The target is a DUF4440 domain-containing protein: MESHAVKEIIEAEEKLKTAMLNSDTIAFQDLLSDDLVFINHLGHRTSKQDDIALHSSGLLVIKSIRYHDFQVVPQKNVVLVYVNAEIKGSYNGALANGEFAFSRVWTKCKGNWQVISAHSTVITKTNC

The starting antibody Fv, with its heavy chain (HC) and light chain (LC) each numbered sequentially: VH: QVQLQESGPGLVKPSETLSLTCTVSGFIPSNLLIHWVRQAPGKGLEWLGVINTAGLKDYNTPFTSRLTISVDTSKNQFSLKLSSVTAADTAVYYCARETELAFAHWGQGTLVTVSS VL: EIVLTQSPDFQSVTPKEKVTITCRASQSVSQALHWYQQKPDQSPKLLIKHIDILESGIPSRFSGSGSGTDFTLTINSLEAEDAATYYCQQSYSKHWTFGQGTKLEIK

Structure prediction before any mutation:
Amino acid sequence: MESHAVKEIIEAEEKLKTAMLNSDTIAFQDLLSDDLVFINHLGHRTSKQDDIALHSSGLLVIKSIRYHDFQVVPQKNVVLVYVNAEIKGSYNGALANGEFAFSRVWTKCKGNWQVISAHSTVITKTNC
Amino acid sequence: QVQLQESGPGLVKPSETLSLTCTVSGFIPSNLLIHWVRQAPGKGLEWLGVINTAGLKDYNTPFTSRLTISVDTSKNQFSLKLSSVTAADTAVYYCARETELAFAHWGQGTLVTVSS
Amino acid sequence: EIVLTQSPDFQSVTPKEKVTITCRASQSVSQALHWYQQKPDQSPKLLIKHIDILESGIPSRFSGSGSGTDFTLTINSLEAEDAATYYCQQSYSKHWTFGQGTKLEIK
């Protein structure tokens, strides 16, 4: 996997972040694989259409995302991304702020990078 | 394209509060992340903190008790206040925009001198 | 806190020569290592982001390399206008840090 793929994934990740902030479902159609499986922080399996529906309905609104621990790991046929995100937003009108660890698997389909697998986990702070 | 410009008084007395404004012009996206960075004369760059319009804030550890970063969304202005200043706070202060986890856009900087 | 240590602190260089500047991180910063150029009385200017991605408008004589904790900025054929101070910067952690800087002067 070339450094060219790393550059493309950094750009694709920025497009995905922007799409989430703007609820840009047209961008999601391009950035998410039709075969996407996303396992959310509650352990639920969701599809591309489930994710788009959360944004298009206005049920999920994301107001800010700040990344840290951003890591890109190119492989032969895919690129793995690991990132922690501080998110501010709302779900069904109530504040839904949190910090989450994501893993995403990007694959190149028809010349475009798409997320085919994703997983998120809540990051909880320990007081010890 | 976003443009950044720092402004504020060039001289501040010891023990007082340093107060600066970063004015942002152009289109303001919902996740505009503005950082403050300073540079003492002849020294290197020091990261102070970050803010956006949605209430995200974080401060570098040594400054958590003295630093306040804020935003006025109606004026597209980001403000920095540093209390109880000493000569060690004499520096050029920059605001910079985060894009792809890097600083591609910087203000011109403004020198603040802490002196009696 | 992630400490970035640059080497050398200062270098006197001859035009047309190859120049290398190193940056060592106290722990892994993955791809989140960037390089800036600062000329006297100017704001820093982004040269290279994410180790080796050249920013638009930056001459191709600049390149970056490295991984994890050890990074290098290379100026392949130095020009007089490249006399400046160079900083590495990490954005891996929540609290961003810069290297102490490397000053290049022309002989």

Every structure here, and every gain, loss or lack of change in binding, is computed rather than measured.

## Round 1: HC D58Q

What happens when HC D58Q replaces an acid in CDR-H2 with a neutral amide?

Result: The variant is predicted to bind far worse than the start. HC Asp58 forms a salt bridge with target Arg66, whereas the glutamine variant has no reliable placement on the target. The negative charge probably helps anchor the antibody, and the aspartate stays.

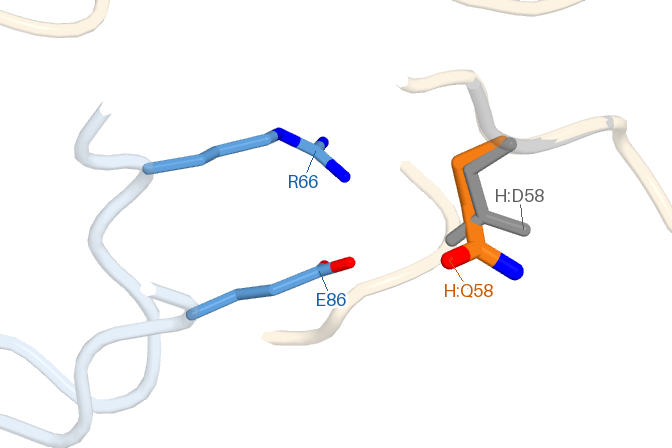
HC D58Q overlaid on the earlier pose, with the old side chain gray, the new one orange and target Arg66 and Glu86 blue. Throughout, dashed lines are the polar contacts of just the one model drawn; a bond that most other predictions lack is treated as absent in the text.

## Round 2: LC W96E

How does LC W96E, an acid in place of an aromatic ring in CDR-L3, affect binding?

Result: Predicted binding is about the same. LC Trp96 only grazes target Arg66, while glutamate forms a salt bridge with it. The cost of stripping water from the new charge may offset that attraction. The starting design is retained.

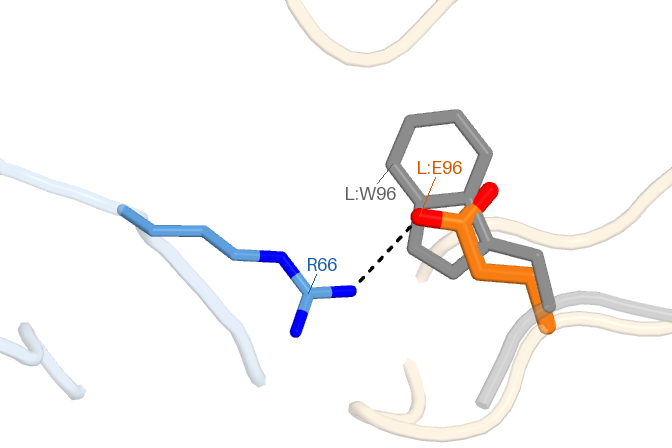
LC W96E beside target Arg66.

## Round 3: LC Y92F

Does it matter if LC Y92F removes a single hydroxyl from CDR-L3?

Result: The substitution is predicted to improve binding. Like tyrosine, LC Phe92 rests against target Asp69 and shares a backbone-to-backbone hydrogen bond with it, but here it also reaches target Phe70. A less polar ring plausibly suits that hydrophobic neighbor. This becomes the best design so far.

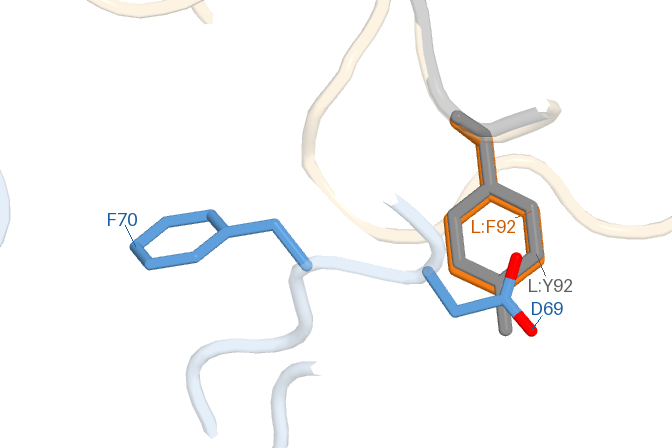
LC Y92F with target Asp69 and Phe70.

## Round 4: HC N52G

What follows when HC N52G takes a side chain out of CDR-H2?

Result: This is expected to hurt binding badly, and it is not kept. HC Asn52 only brushes target Ser64, and glycine makes no lasting contact. Yet the antibody shifts, and HC Glu100 loses its contact with target Ile10. A polar side chain here may help hold the loop in position, which flexible glycine would do poorly.

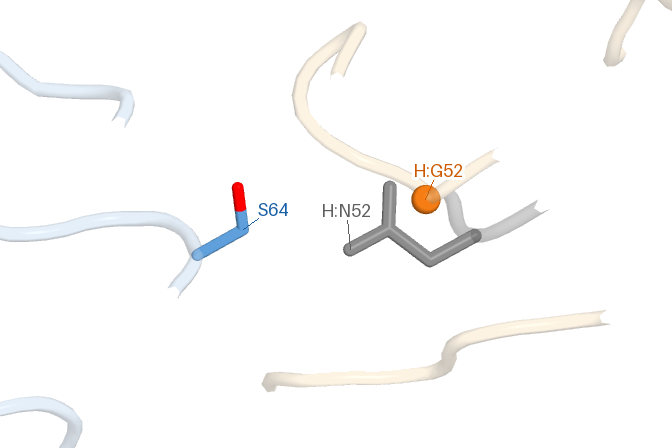
HC N52G near target Ser64.

## Round 5: LC S30R

What does a long, positive side chain do in CDR-L1, as in LC S30R?

Result: It leaves predicted binding essentially unchanged. Arginine lies against target Gln71, as serine does. Next door, LC Gln31 gains packing against target Val72 and a hydrogen bond to its backbone, but these extra contacts bring no clear advantage. Serine stays.

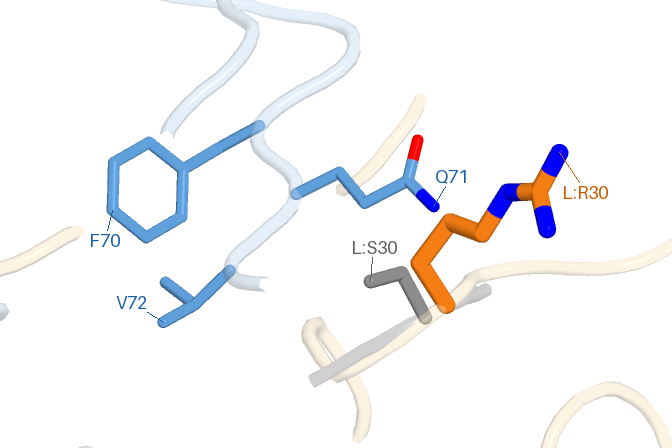
LC S30R with target Phe70, Gln71 and Val72.

## Round 6: LC F92W

How does the design respond when LC F92W enlarges the ring in CDR-L3?

Result: Tryptophan is predicted to impair binding severely. LC Phe92 touches target Asp69 and Phe70, but the variant cannot be placed with confidence. Since both tyrosine and phenylalanine fit, the double ring is probably too bulky. Phenylalanine is kept.

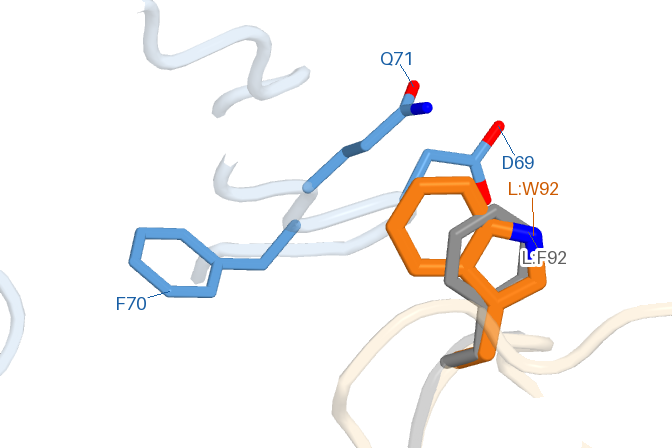
LC F92W overlaid on the earlier pose, with target Asp69, Phe70 and Gln71.

## Round 7: LC K94L

What if LC K94L exchanges a positive side chain in CDR-L3 for a hydrophobic one?

Result: The variant is predicted to bind much worse and is set aside. LC Lys94 makes a backbone hydrogen bond to target Arg66, leans on target His68 and forms a salt bridge with target Glu99. With leucine, no convincing bound arrangement emerges. Leucine could offer packing but cannot pair with an acid, so the lost charge is a likely cause.

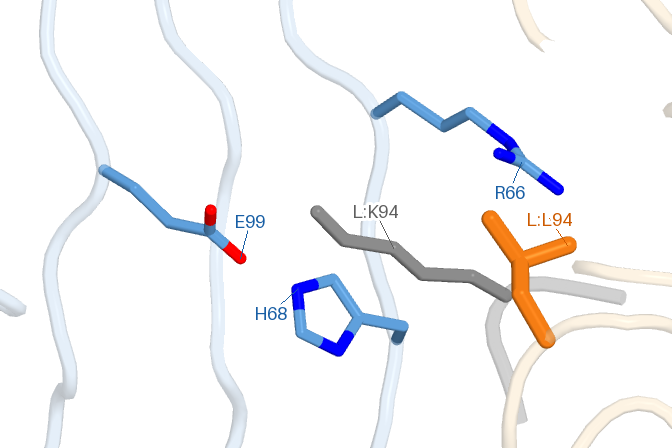
LC K94L overlaid on the earlier pose, with target Arg66, His68 and Glu99.

## Round 8: HC N52I/LC S30M

How do two hydrophobic substitutions, HC N52I/LC S30M, fare in CDR-H2 and CDR-L1?

Result: Together they are predicted to diminish binding sharply, and neither is kept. Beforehand, HC Asn52 skims target Ser64 and LC Ser30 meets target Gln71; afterward, the antibody's position is uncertain. Rounds 4 and 5 cast more suspicion on HC position 52, but this pair cannot separate the two effects.

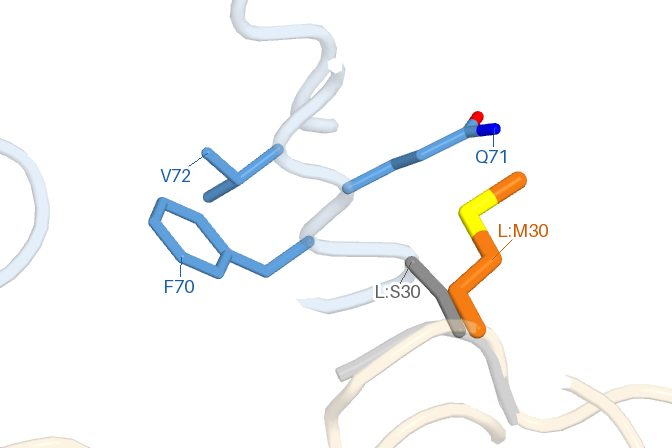
LC S30M overlaid on the earlier pose, with target Phe70, Gln71 and Val72.

## Round 9: HC E100N/LC K94S

What comes of HC E100N/LC K94S, which puts shorter, neutral polar residues in CDR-H3 and CDR-L3?

Result: The pair is expected to hurt binding greatly and is dropped. HC Glu100 sits against Ile10 and Glu14 on a target helix, while LC Lys94 engages target Arg66, His68 and Glu99. The variant yields no trustworthy complex. Losing the lysine may be enough, as in round 7, though the HC substitution could contribute.

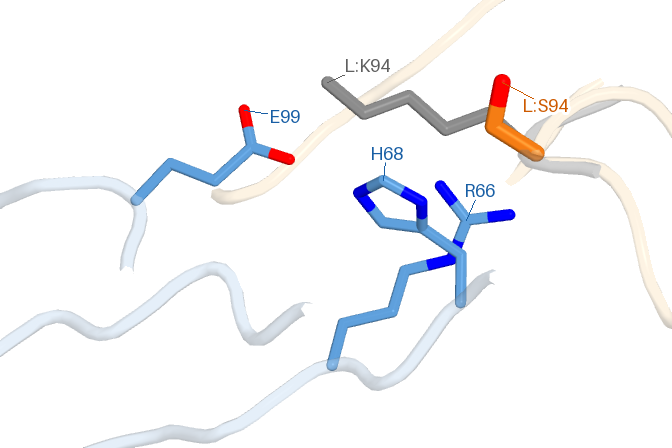
LC K94S with target Arg66, His68 and Glu99.

## Round 10: HC N31G

What is the effect of HC N31G, which places a glycine in CDR-H1?

Result: It is predicted to boost binding, and the variant becomes the best design so far. HC Asn31 contacts target Leu21 and hydrogen bonds to the backbone of target Ile65, whereas glycine only grazes target Leu21 and Lys63. However, HC Ser30 now settles against Leu21, and HC Glu100 gains a backbone hydrogen bond to target Glu14. Removing the side chain may let other residues sit closer to the target.

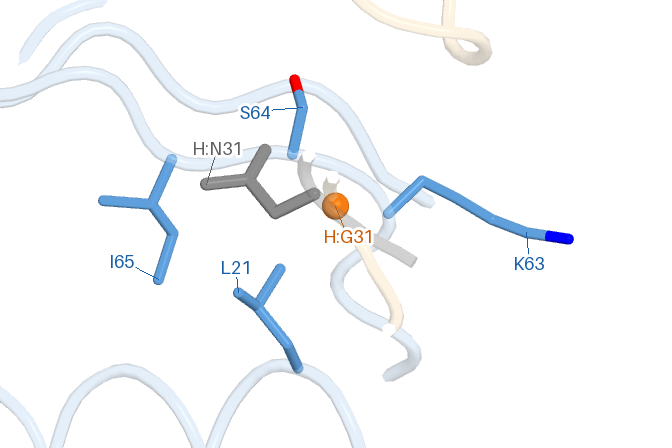
HC N31G with target Leu21, Lys63, Ser64 and Ile65.

## Round 11: HC N52Q/LC W96D

Where does HC N52Q/LC W96D lead, with a longer amide in CDR-H2 and an acid in CDR-L3?

Result: The variant is predicted to bind about as well as the best design so far and is not adopted. HC Gln52 turns a glancing contact with target Ser64 into packing and hydrogen bonds to the backbone of target Ile65. LC Asp96 forms a salt bridge with target Arg66, which tryptophan hardly reaches, but HC Asp58 loses its own. One bridge seems simply to replace another.

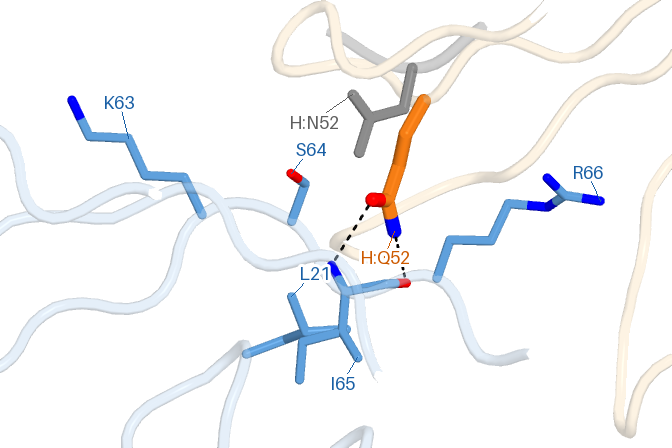
HC N52Q with target Leu21, Lys63, Ser64, Ile65 and Arg66.

## Round 12: LC Q31W/F92H

What happens when LC Q31W/F92H brings a large ring to CDR-L1 and a smaller, polar ring to CDR-L3?

Result: The combination is predicted to impair binding heavily and is discarded. LC Gln31 lightly touches target Val6 and Val72, and LC Phe92 packs and hydrogen bonds with target Asp69. The variant has no dependable binding position. Crowding by tryptophan, the polarity of histidine or both could be responsible.

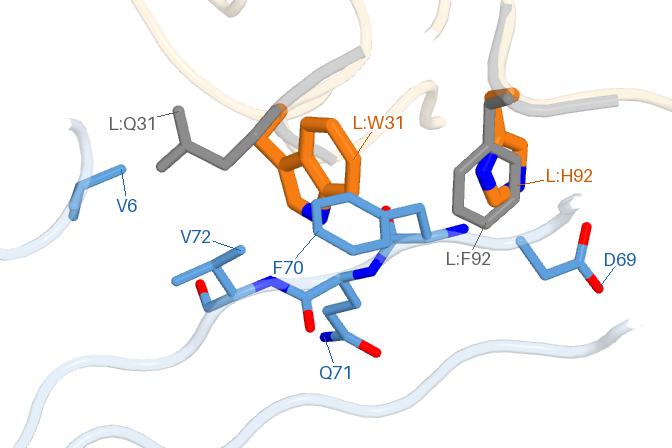
LC Q31W/F92H overlaid on the earlier pose, with target Val6, Asp69, Phe70, Gln71 and Val72.

## Round 13: HC L101K/LC S30N

How does HC L101K/LC S30N play out, adding a positive charge to CDR-H3 and an amide to CDR-L1?

Result: This design is predicted to bind far worse and goes no further. HC Leu101 nestles against target Tyr67 and Phe70, and LC Ser30 against target Gln71. The variant docks differently: HC Lys101 contacts target Ser23, hydrogen bonding to its backbone and to target Thr25, while LC Asn30 meets target Ser57. A charge probably suits the aromatic patch poorly, although neither substitution is tested alone.

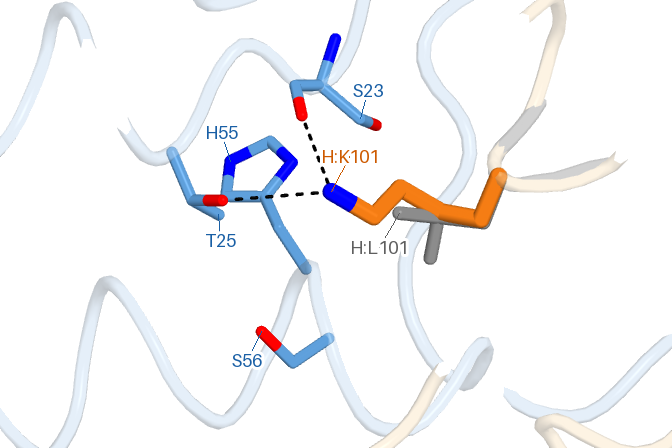
HC L101K with the old binder overlaid on the new pose, beside target Ser23, Thr25, His55 and Ser56.

## Round 14: HC S30K/N52D

What do the opposite charges of HC S30K/N52D do in CDR-H1 and CDR-H2?

Result: They are expected to help binding, and both are carried forward. HC Lys30 keeps serine's contact with target Leu21 but loses its hydrogen bond to target Asn22. HC Asp52 hydrogen bonds to target Ser64, where asparagine only brushes that residue and target Lys63. A carboxylate is a good partner for a serine hydroxyl, which may explain the gain, but the credit belongs to the pair.

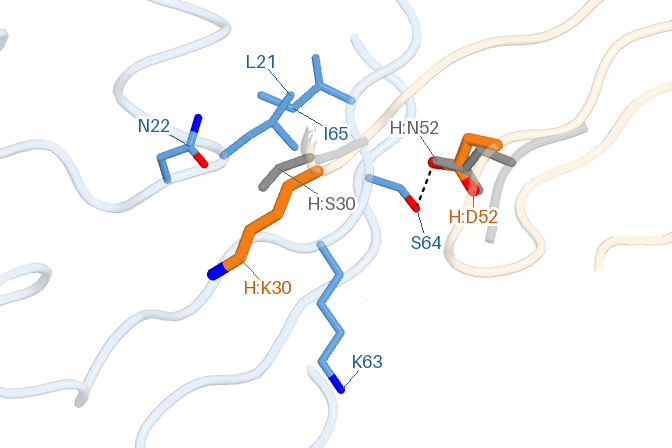
HC S30K/N52D with target Leu21, Asn22, Lys63, Ser64 and Ile65.

## What the target wants

The best design overall carries HC S30K/N31G/N52D and LC Y92F. It is predicted to bind far better than the start, and its interface is modelled with confidence.

Its sequence: VH: QVQLQESGPGLVKPSETLSLTCTVSGFIPKGLLIHWVRQAPGKGLEWLGVIDTAGLKDYNTPFTSRLTISVDTSKNQFSLKLSSVTAADTAVYYCARETELAFAHWGQGTLVTVSS VL: EIVLTQSPDFQSVTPKEKVTITCRASQSVSQALHWYQQKPDQSPKLLIKHIDILESGIPSRFSGSGSGTDFTLTINSLEAEDAATYYCQQSFSKHWTFGQGTKLEIK

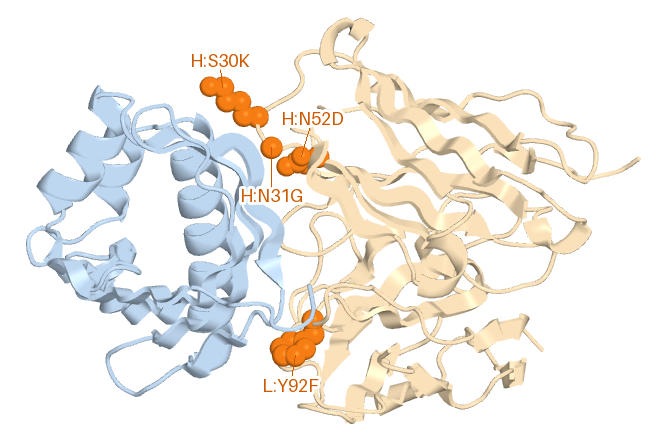
The whole final complex, with the target pale blue, the binder pale orange and side chains that differ from the start as orange spheres.

The predictions favor complementary charges along the target's strands: an acid at HC position 58 for target Arg66, and lysine at LC position 94 for target Glu99. Hydrophobic packing accompanies them, with HC Leu33, Val50 and Leu56 around target Arg66, and HC Leu101 against target Tyr67 and Phe70. HC Glu100, LC His50 and LC Ile53 cover the helix bearing target Lys7, Ile10 and Glu14, though none is varied alone.

They also favor phenylalanine at LC position 92 beside target Asp69, glycine at HC position 31, and a polar side chain facing target Ser64 at HC position 52, best as aspartate together with HC Lys30. A second acid near target Arg66, or arginine at LC position 30, offers no clear predicted gain.

The computed outcomes argue against neutralizing either salt bridge, enlarging the ring at LC position 92 or removing the side chain at HC position 52. Less certainly, they disfavor a hydrophobic residue at HC position 52 and a charge at HC position 101.